Residue replacements in a minibinder against an aromatic ring hydroxylating enzyme

The starting design is a helical minibinder of 75 residues that lies across a loop-rich surface of its target, an aromatic ring hydroxylating enzyme from Verrucomicrobiota. Nothing here is measured in an assay: all structures and effects on binding are computed.

The target sequence, which may be one domain of the enzyme: MGPTKEDVYSALRTCQDPEIPVNIVDLGLVYSVDLAPSAEGAVASVKMTLTSTGCPMSNAIAGEVHKKLLQVPGIRQASVEIVWEPQWRPEMITEEGRRNLNLV

The starting binder: SERLRKQFEEWMYNSAKQDLEIGLSKEKIKEILEYLEEIFIKYVRYLNNGGKDEKKTIKEIQKIGVKIMKIIFNQ

The predicted pose of the binder on its target:
Amino acid sequence: MGPTKEDVYSALRTCQDPEIPVNIVDLGLVYSVDLAPSAEGAVASVKMTLTSTGCPMSNAIAGEVHKKLLQVPGIRQASVEIVWEPQWRPEMITEEGRRNLNLV
Amino acid sequence: SERLRKQFEEWMYNSAKQDLEIGLSKEKIKEILEYLEEIFIKYVRYLNNGGKDEKKTIKEIQKIGVKIMKIIFNQ
Repeated sequence: MGPTKEDVYSALRTCQDPEIPVNIVDLGLVYSVDLAPSAEGAVASVKMTLTSTGCPMSNAIAGEVHKKLLQVPGIRQASVEIVWEPQWRPEMITEEGRRNLNLV
Repeated sequence: SERLRKQFEEWMYNSAKQDLEIGLSKEKIKEILEYLEEIFIKYVRYLNNGGKDEKKTIKEIQKIGVKIMKIIFNQ
């Protein structure tokens, strides 16, 4: 029984933005998750964005995400791509993210 | 350092551009930029102090980030 996309999203929810105390899934930063089989395990591919360009604190977030993905049982390889299209907008924050920020 | 300052200036420019695009007033954009400067000062102090107290620094920065998000949502 290999990993599922649900397992990937659970791992992604352990990653917080360094400026906003909300996980990257609930901030709406994760644009796609692809999970493909390979000979010795699964390959996870994540495309995500950042809340703004140029933030000096955001350079490490892709590395943290990559590390967390490799900790998922059955994931052999992981790639994380930072993309800028579509541009992140505050409306992409989920209801859970808004609740965590007390934004009603 | 000079590289970090240039990165911060680029960050402020990009933030202001994004905020204008989503329709924030110039007054709110100015307020957000002041908070970005506060975050930058705390981050520079953290780096200059050898990276000590990382968790404390991140919590302080995140408190400021929450204030920024409230400005964005309470236009």

Binder helix 1 runs along the target loop from T51 to P56 and reaches target P90, while helix 2 meets target P56 and M57. Helix 3 stretches from the target loop at Q16 to P21 across to a patch formed by target P90, I93, R98, L101 and L103. Each step replaces one binder residue in the reference, meaning the best design so far, and is judged against it.

We begin on helix 3 with K70W, which puts a bulky indole where a lysine rests against target L103. Predicted affinity is much lower, and the variant cannot be placed reliably on the target. A rigid ring may fit poorly where a flexible chain lay, but there are no dependable contacts to check this against.

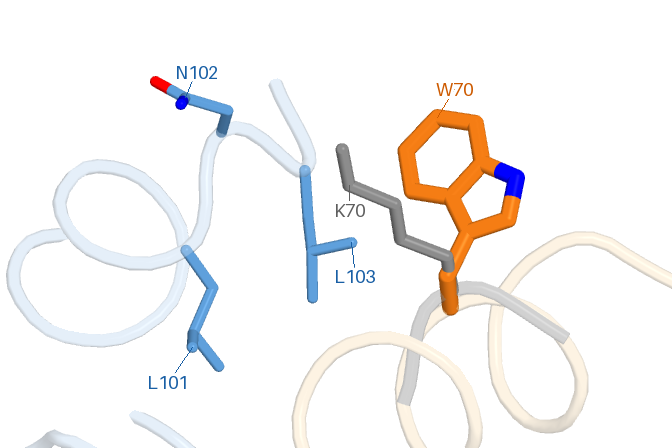
K70W overlaid on the earlier pose near target L101, N102 and L103, with the old side chain gray, the new one orange and target residues blue. Only one of the repeated predictions is pictured each time, with dashes for its possible hydrogen bonds; only those that persist from model to model count as bonds in the text.

Y43I replaces the helix 2 tyrosine that lies against target P56 and M57. The calculation strongly disfavors it and finds no trustworthy binding arrangement. Aromatic faces pair well with proline and methionine, and the shorter, branched isoleucine probably cannot cover the same surface.

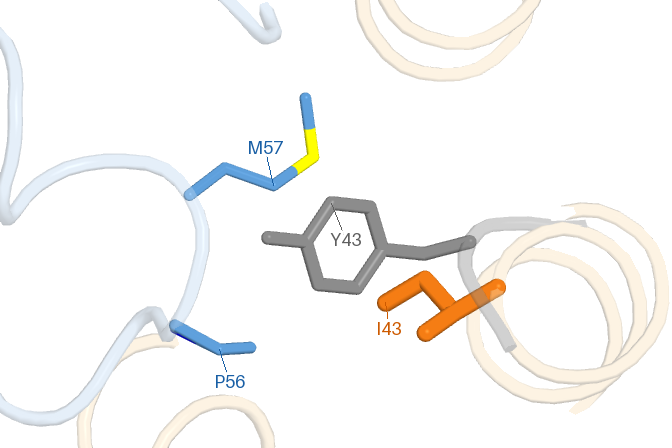
Y43I overlaid on the earlier pose, with target P56 and M57.

Binder Q62, on helix 3, hydrogen bonds to target Q16 and the backbone of target D17, and touches target E19 and P21. Q62A trims it to a methyl group. The predicted loss is large, and the binding position becomes uncertain. An alanine side chain cannot hydrogen bond, so the binder plausibly loses an anchor on this loop.

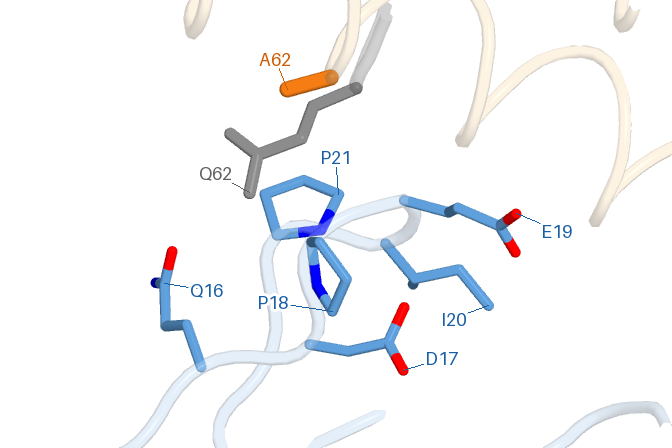
Q62A overlaid on the earlier pose, with target Q16 through P21.

K70A shortens the lysine beside target L103. This variant ranks far lower and has no reliable placement. With both a large and a small replacement disfavored, lysine's reach or charge may matter, though its modest contact hardly explains so large an effect.

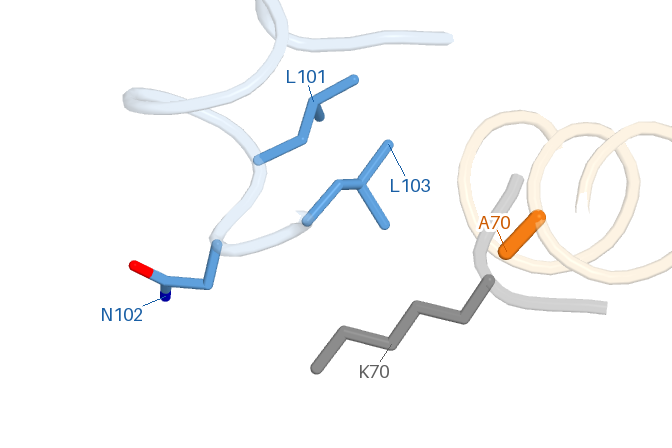
K70A overlaid on the earlier pose, with target L101, N102 and L103.

Near the end of helix 3, F73Y adds a hydroxyl to a ring nestled among target P90, I93, R98 and L103. Predicted affinity is lower. The tyrosine hydrogen bonds to target R98 and still touches L103, but leaves P90 and I93, while binder M69 picks up target W88. Accommodating the hydroxyl may draw the ring off its nonpolar seat.

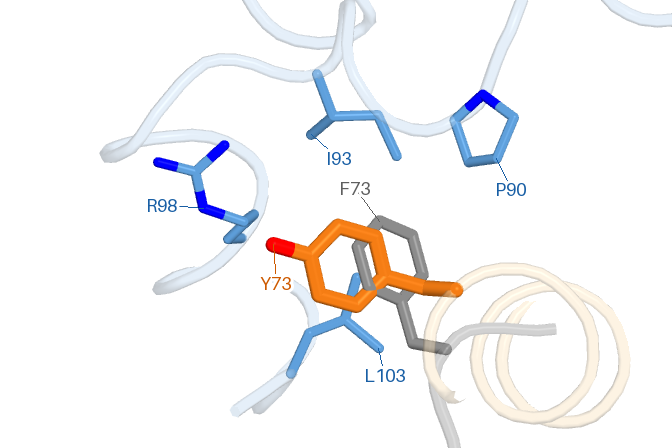
F73Y with target P90, I93, R98 and L103.

F73L puts a smaller hydrophobic side chain in that same patch. The ranking is about level, so the starting design remains the reference. Leucine retains only target I93, but binder M69 reaches target W88, binder V66 meets target V104, and binder K70 trades target L103 for a hydrogen bond to the V104 backbone. These shifts may compensate for the missing ring.

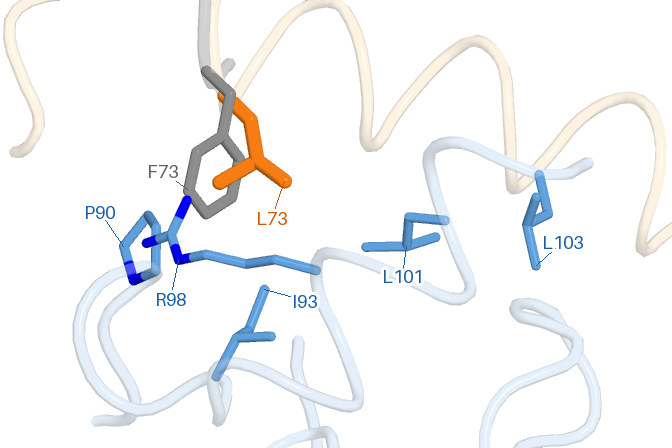
F73L with target P90, I93, R98, L101 and L103.

L36K changes a helix 2 leucine that has no consistent contact with the target. The result is a predicted gain, and this variant becomes the reference. The lysine only grazes target S52, while binder Q62 adds target I20 and binder I61 loses target E19. The contacts do not clearly explain the gain; a charged residue may simply suit the interface rim better.

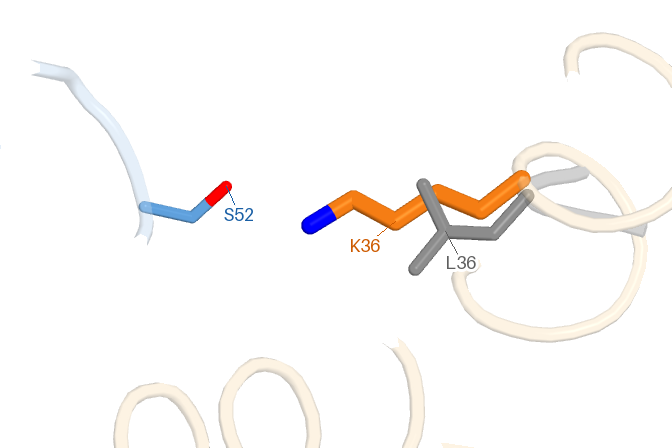
L36K with target S52.

On helix 1, E10N removes a negative charge from a position without a steady target partner. Predicted affinity is essentially unchanged, and the replacement is not kept. The asparagine brushes target G54 and binder I22 gains target R89, contacts apparently too marginal to matter.

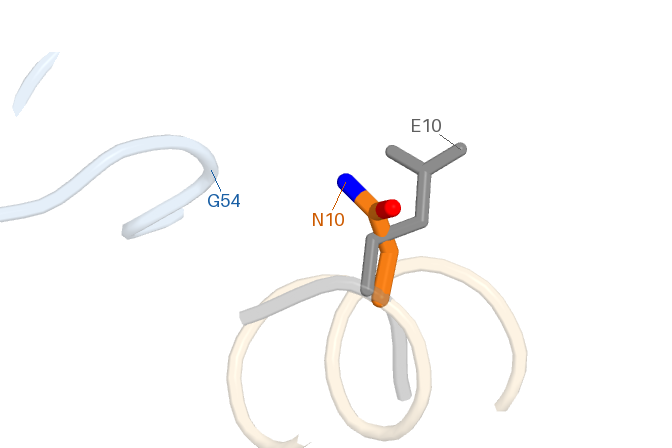
E10N with target G54.

V66W greatly enlarges the helix 3 residue that sits against target P21. The variant ranks lower. Tryptophan lies on target L101 and N102 instead, and binder Q18 gains hydrogen bonds to target T53 and contact with target Q87. The additions seemingly fail to repay the loss of valine's close fit to the proline.

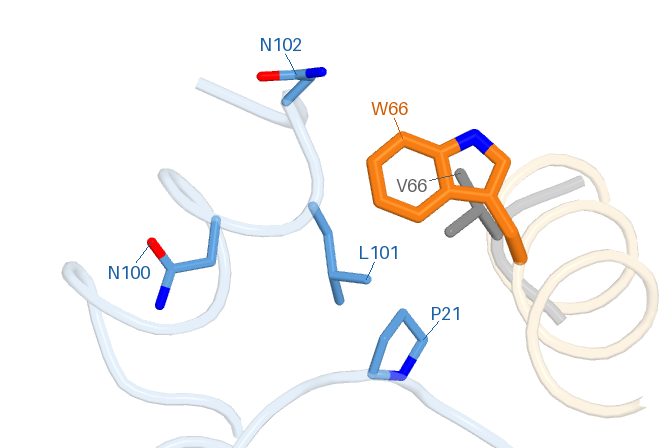
V66W with target P21, N100, L101 and N102.

D53E lengthens an acidic side chain in a binder loop away from the target. The calculation is indifferent, and the reference stands. Glutamate also stays clear of the target, which probably explains the result, although binder Q18 now touches target Q87 and binder K36 hydrogen bonds to target S52.

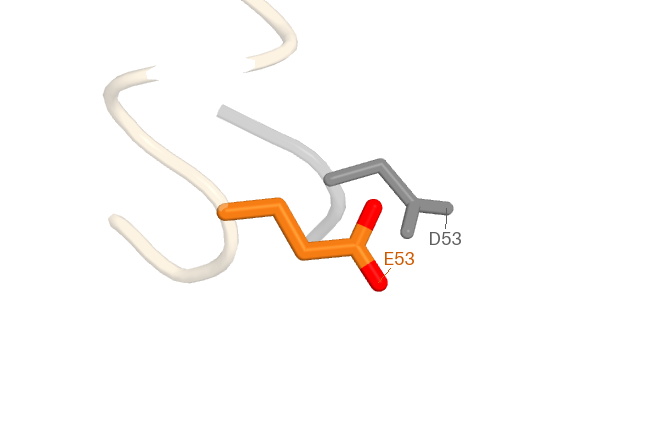
D53E, with no target residue near enough to draw.

Binder I22, on helix 1, leans on target P90, and I22M makes it longer and unbranched. There is no appreciable predicted gain or loss, so isoleucine stays. Methionine meets the same proline, suggesting that either nonpolar shape serves.

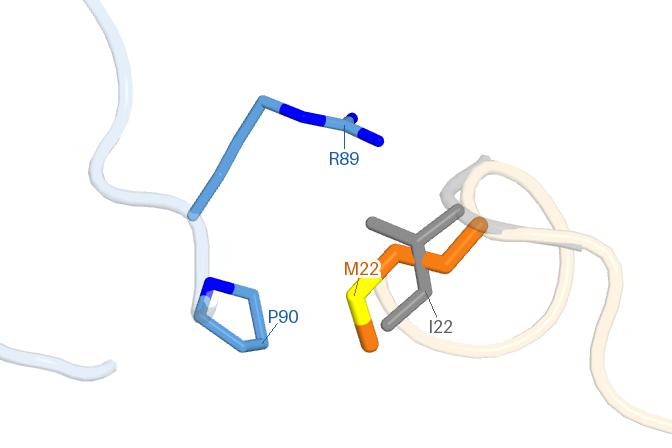
I22M with target R89 and P90.

Next door, E21T replaces a glutamate that just skims target Q87. The variant ranks about the same and is set aside. Threonine lightly touches target Q87 and R89, binder Q18 also meets Q87, and binder I61 regains target E19. The position appears peripheral.

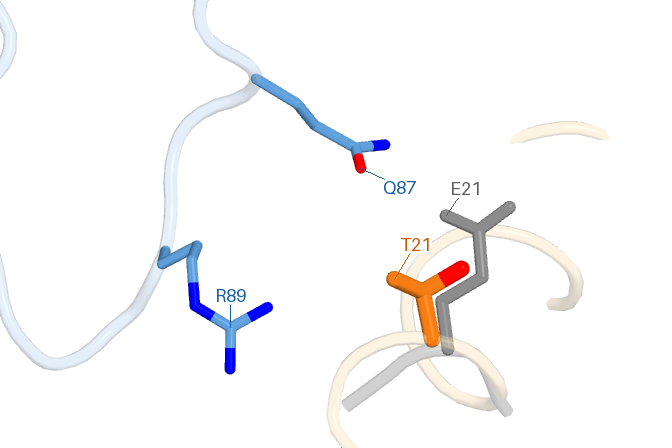
E21T with target Q87 and R89.

M69V shortens the helix 3 methionine that bridges target I20 and L101. It is disfavored by the calculation. Valine keeps only target I20, and binder Q18 exchanges its hydrogen bond to the target T51 backbone for contact with target Q87. Valine is likely too short to span the gap.

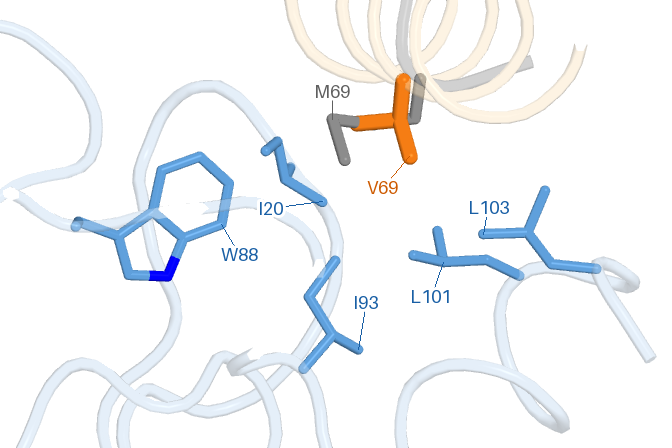
M69V with target I20, W88, I93, L101 and L103.

Q62F substitutes an aromatic ring for the glutamine that hydrogen bonds to target Q16 and D17 and lies along target E19, I20 and P21. A predicted loss follows. The ring preserves the packing but not those hydrogen bonds, and binder Q18 loses its bond to target T51. Covering this loop is apparently not enough without satisfying its polar groups.

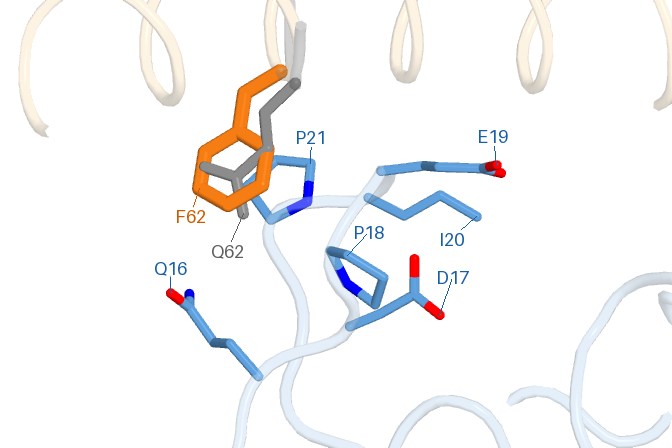
Q62F with target Q16 through P21.

G65A adds a methyl group to helix 3 where glycine makes only glancing contact with target E19. Predicted affinity is far lower, with no dependable bound structure. Alanine normally suits a helix better than glycine does, so the likely problem is space: the helix may pass too close to the target to allow a side chain.

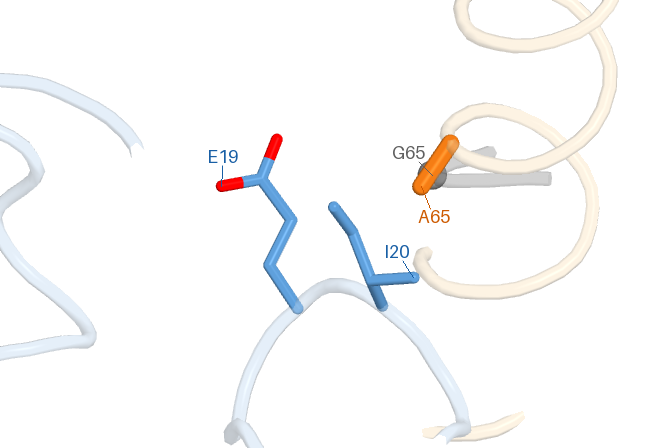
G65A overlaid on the earlier pose, with target E19 and I20.

Q62K brings a positive charge to the glutamine's site on the target loop from Q16 to P21. The variant ranks far lower. Yet lysine keeps the hydrogen bonds to target Q16 and D17, its packing shifts from target E19 to P18, and binder Q18 gains a bond to the target T53 backbone. These contacts do not account for the drop. Burying a charge may be costly, and lysine can only donate hydrogen bonds, whereas glutamine also accepts them.

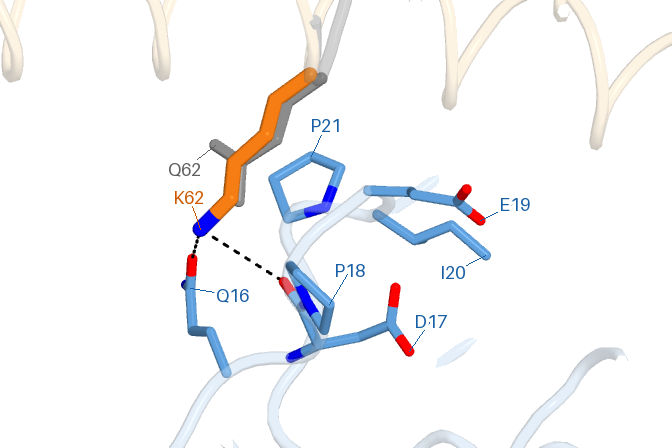
Q62K with target Q16 through P21.

Binder W11, on helix 1, touches target E19, G54, C55 and P56 and hydrogen bonds to target S52. W11I exchanges it for a compact aliphatic residue. Predicted affinity is higher, and the variant, which also carries L36K, becomes the reference. Isoleucine touches only target G54, but binder Y46 now meets target M57 and binder I58 meets target P18 and M57. Meanwhile binder I61 leaves target M57 and binder Q62 leaves target I20. Removing the indole may let helices 2 and 3 settle more comfortably.

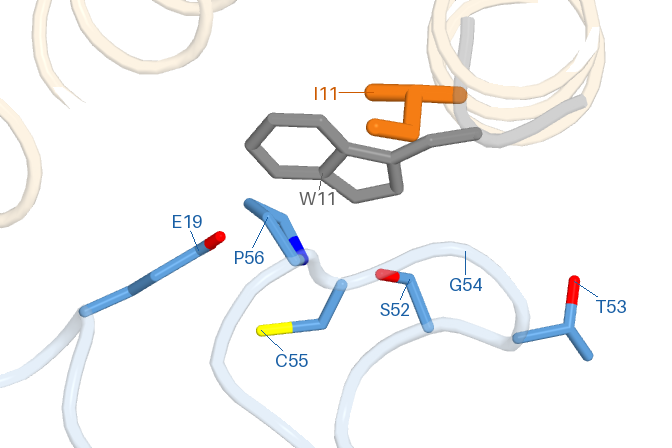
W11I with target E19 and S52 through P56.

I22R places a charged side chain where isoleucine rests on target P90. The calculation disfavors it. Arginine still reaches the proline and binder I11 adds target C55, but binder Y46 loses target M57 and binder Q18 loses the hydrogen bond it makes to the target W88 backbone in the reference. Since methionine is tolerated here, charge is a plausible cause, perhaps through repulsion from target R89.

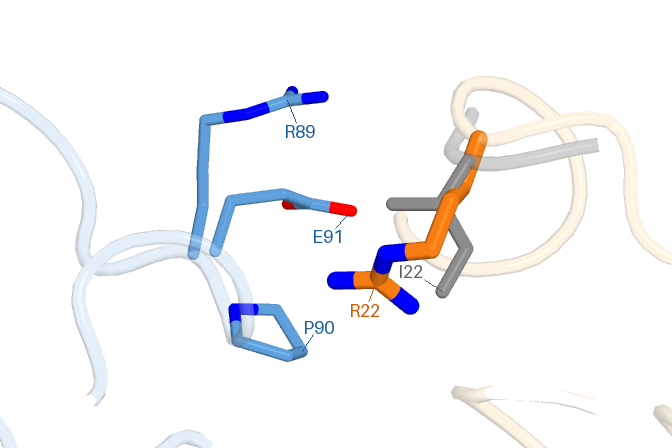
I22R with target R89, P90 and E91.

M69V is now made in the reference carrying W11I, where methionine still links target I20 and L101. The outcome is a predicted loss. Valine again reaches only target I20, supporting the inference that this position needs length.

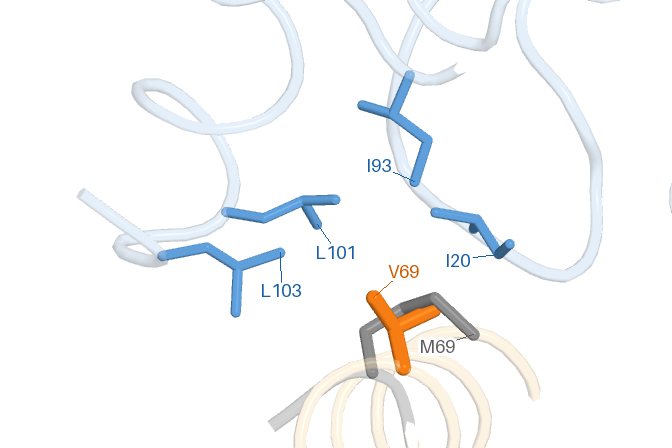
M69V with target I20, I93, L101 and L103.

The best design overall is W11I/L36K, which ranks far higher than the start and has a confidently predicted interface.

Its sequence: SERLRKQFEEIMYNSAKQDLEIGLSKEKIKEILEYKEEIFIKYVRYLNNGGKDEKKTIKEIQKIGVKIMKIIFNQ

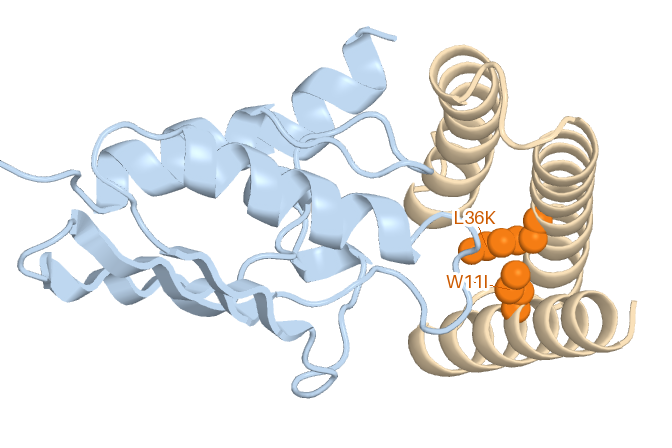
The final complex, with the target pale blue, the binder pale orange and the side chains changed by W11I/L36K as orange spheres.

Against this target, the predictions favor a closely fitted helix 3. That means glutamine at binder position 62 to hydrogen bond with target Q16 and D17, glycine at 65, compact valine at 66 against target P21, and a long nonpolar side chain at 69 to bridge target I20 and L101. They also favor keeping lysine at binder position 70, with phenylalanine or leucine at 73. On the other binder helices, they favor tyrosine at 43 over target P56 and M57, a nonpolar residue at 22 against target P90, isoleucine over tryptophan at 11, and lysine over leucine at 36. Binder positions 10, 21 and 53 tolerate the one replacement tried at each.

The predictions argue against added bulk at binder positions 65 and 66, positive charge at 22 and 62, a ring hydroxyl at 73, and shortened side chains at 43, 62, 69 and 70. Extra contacts alone are a poor guide on this surface, where predicted affinity seems to depend on how each side chain lets the rest of the binder sit.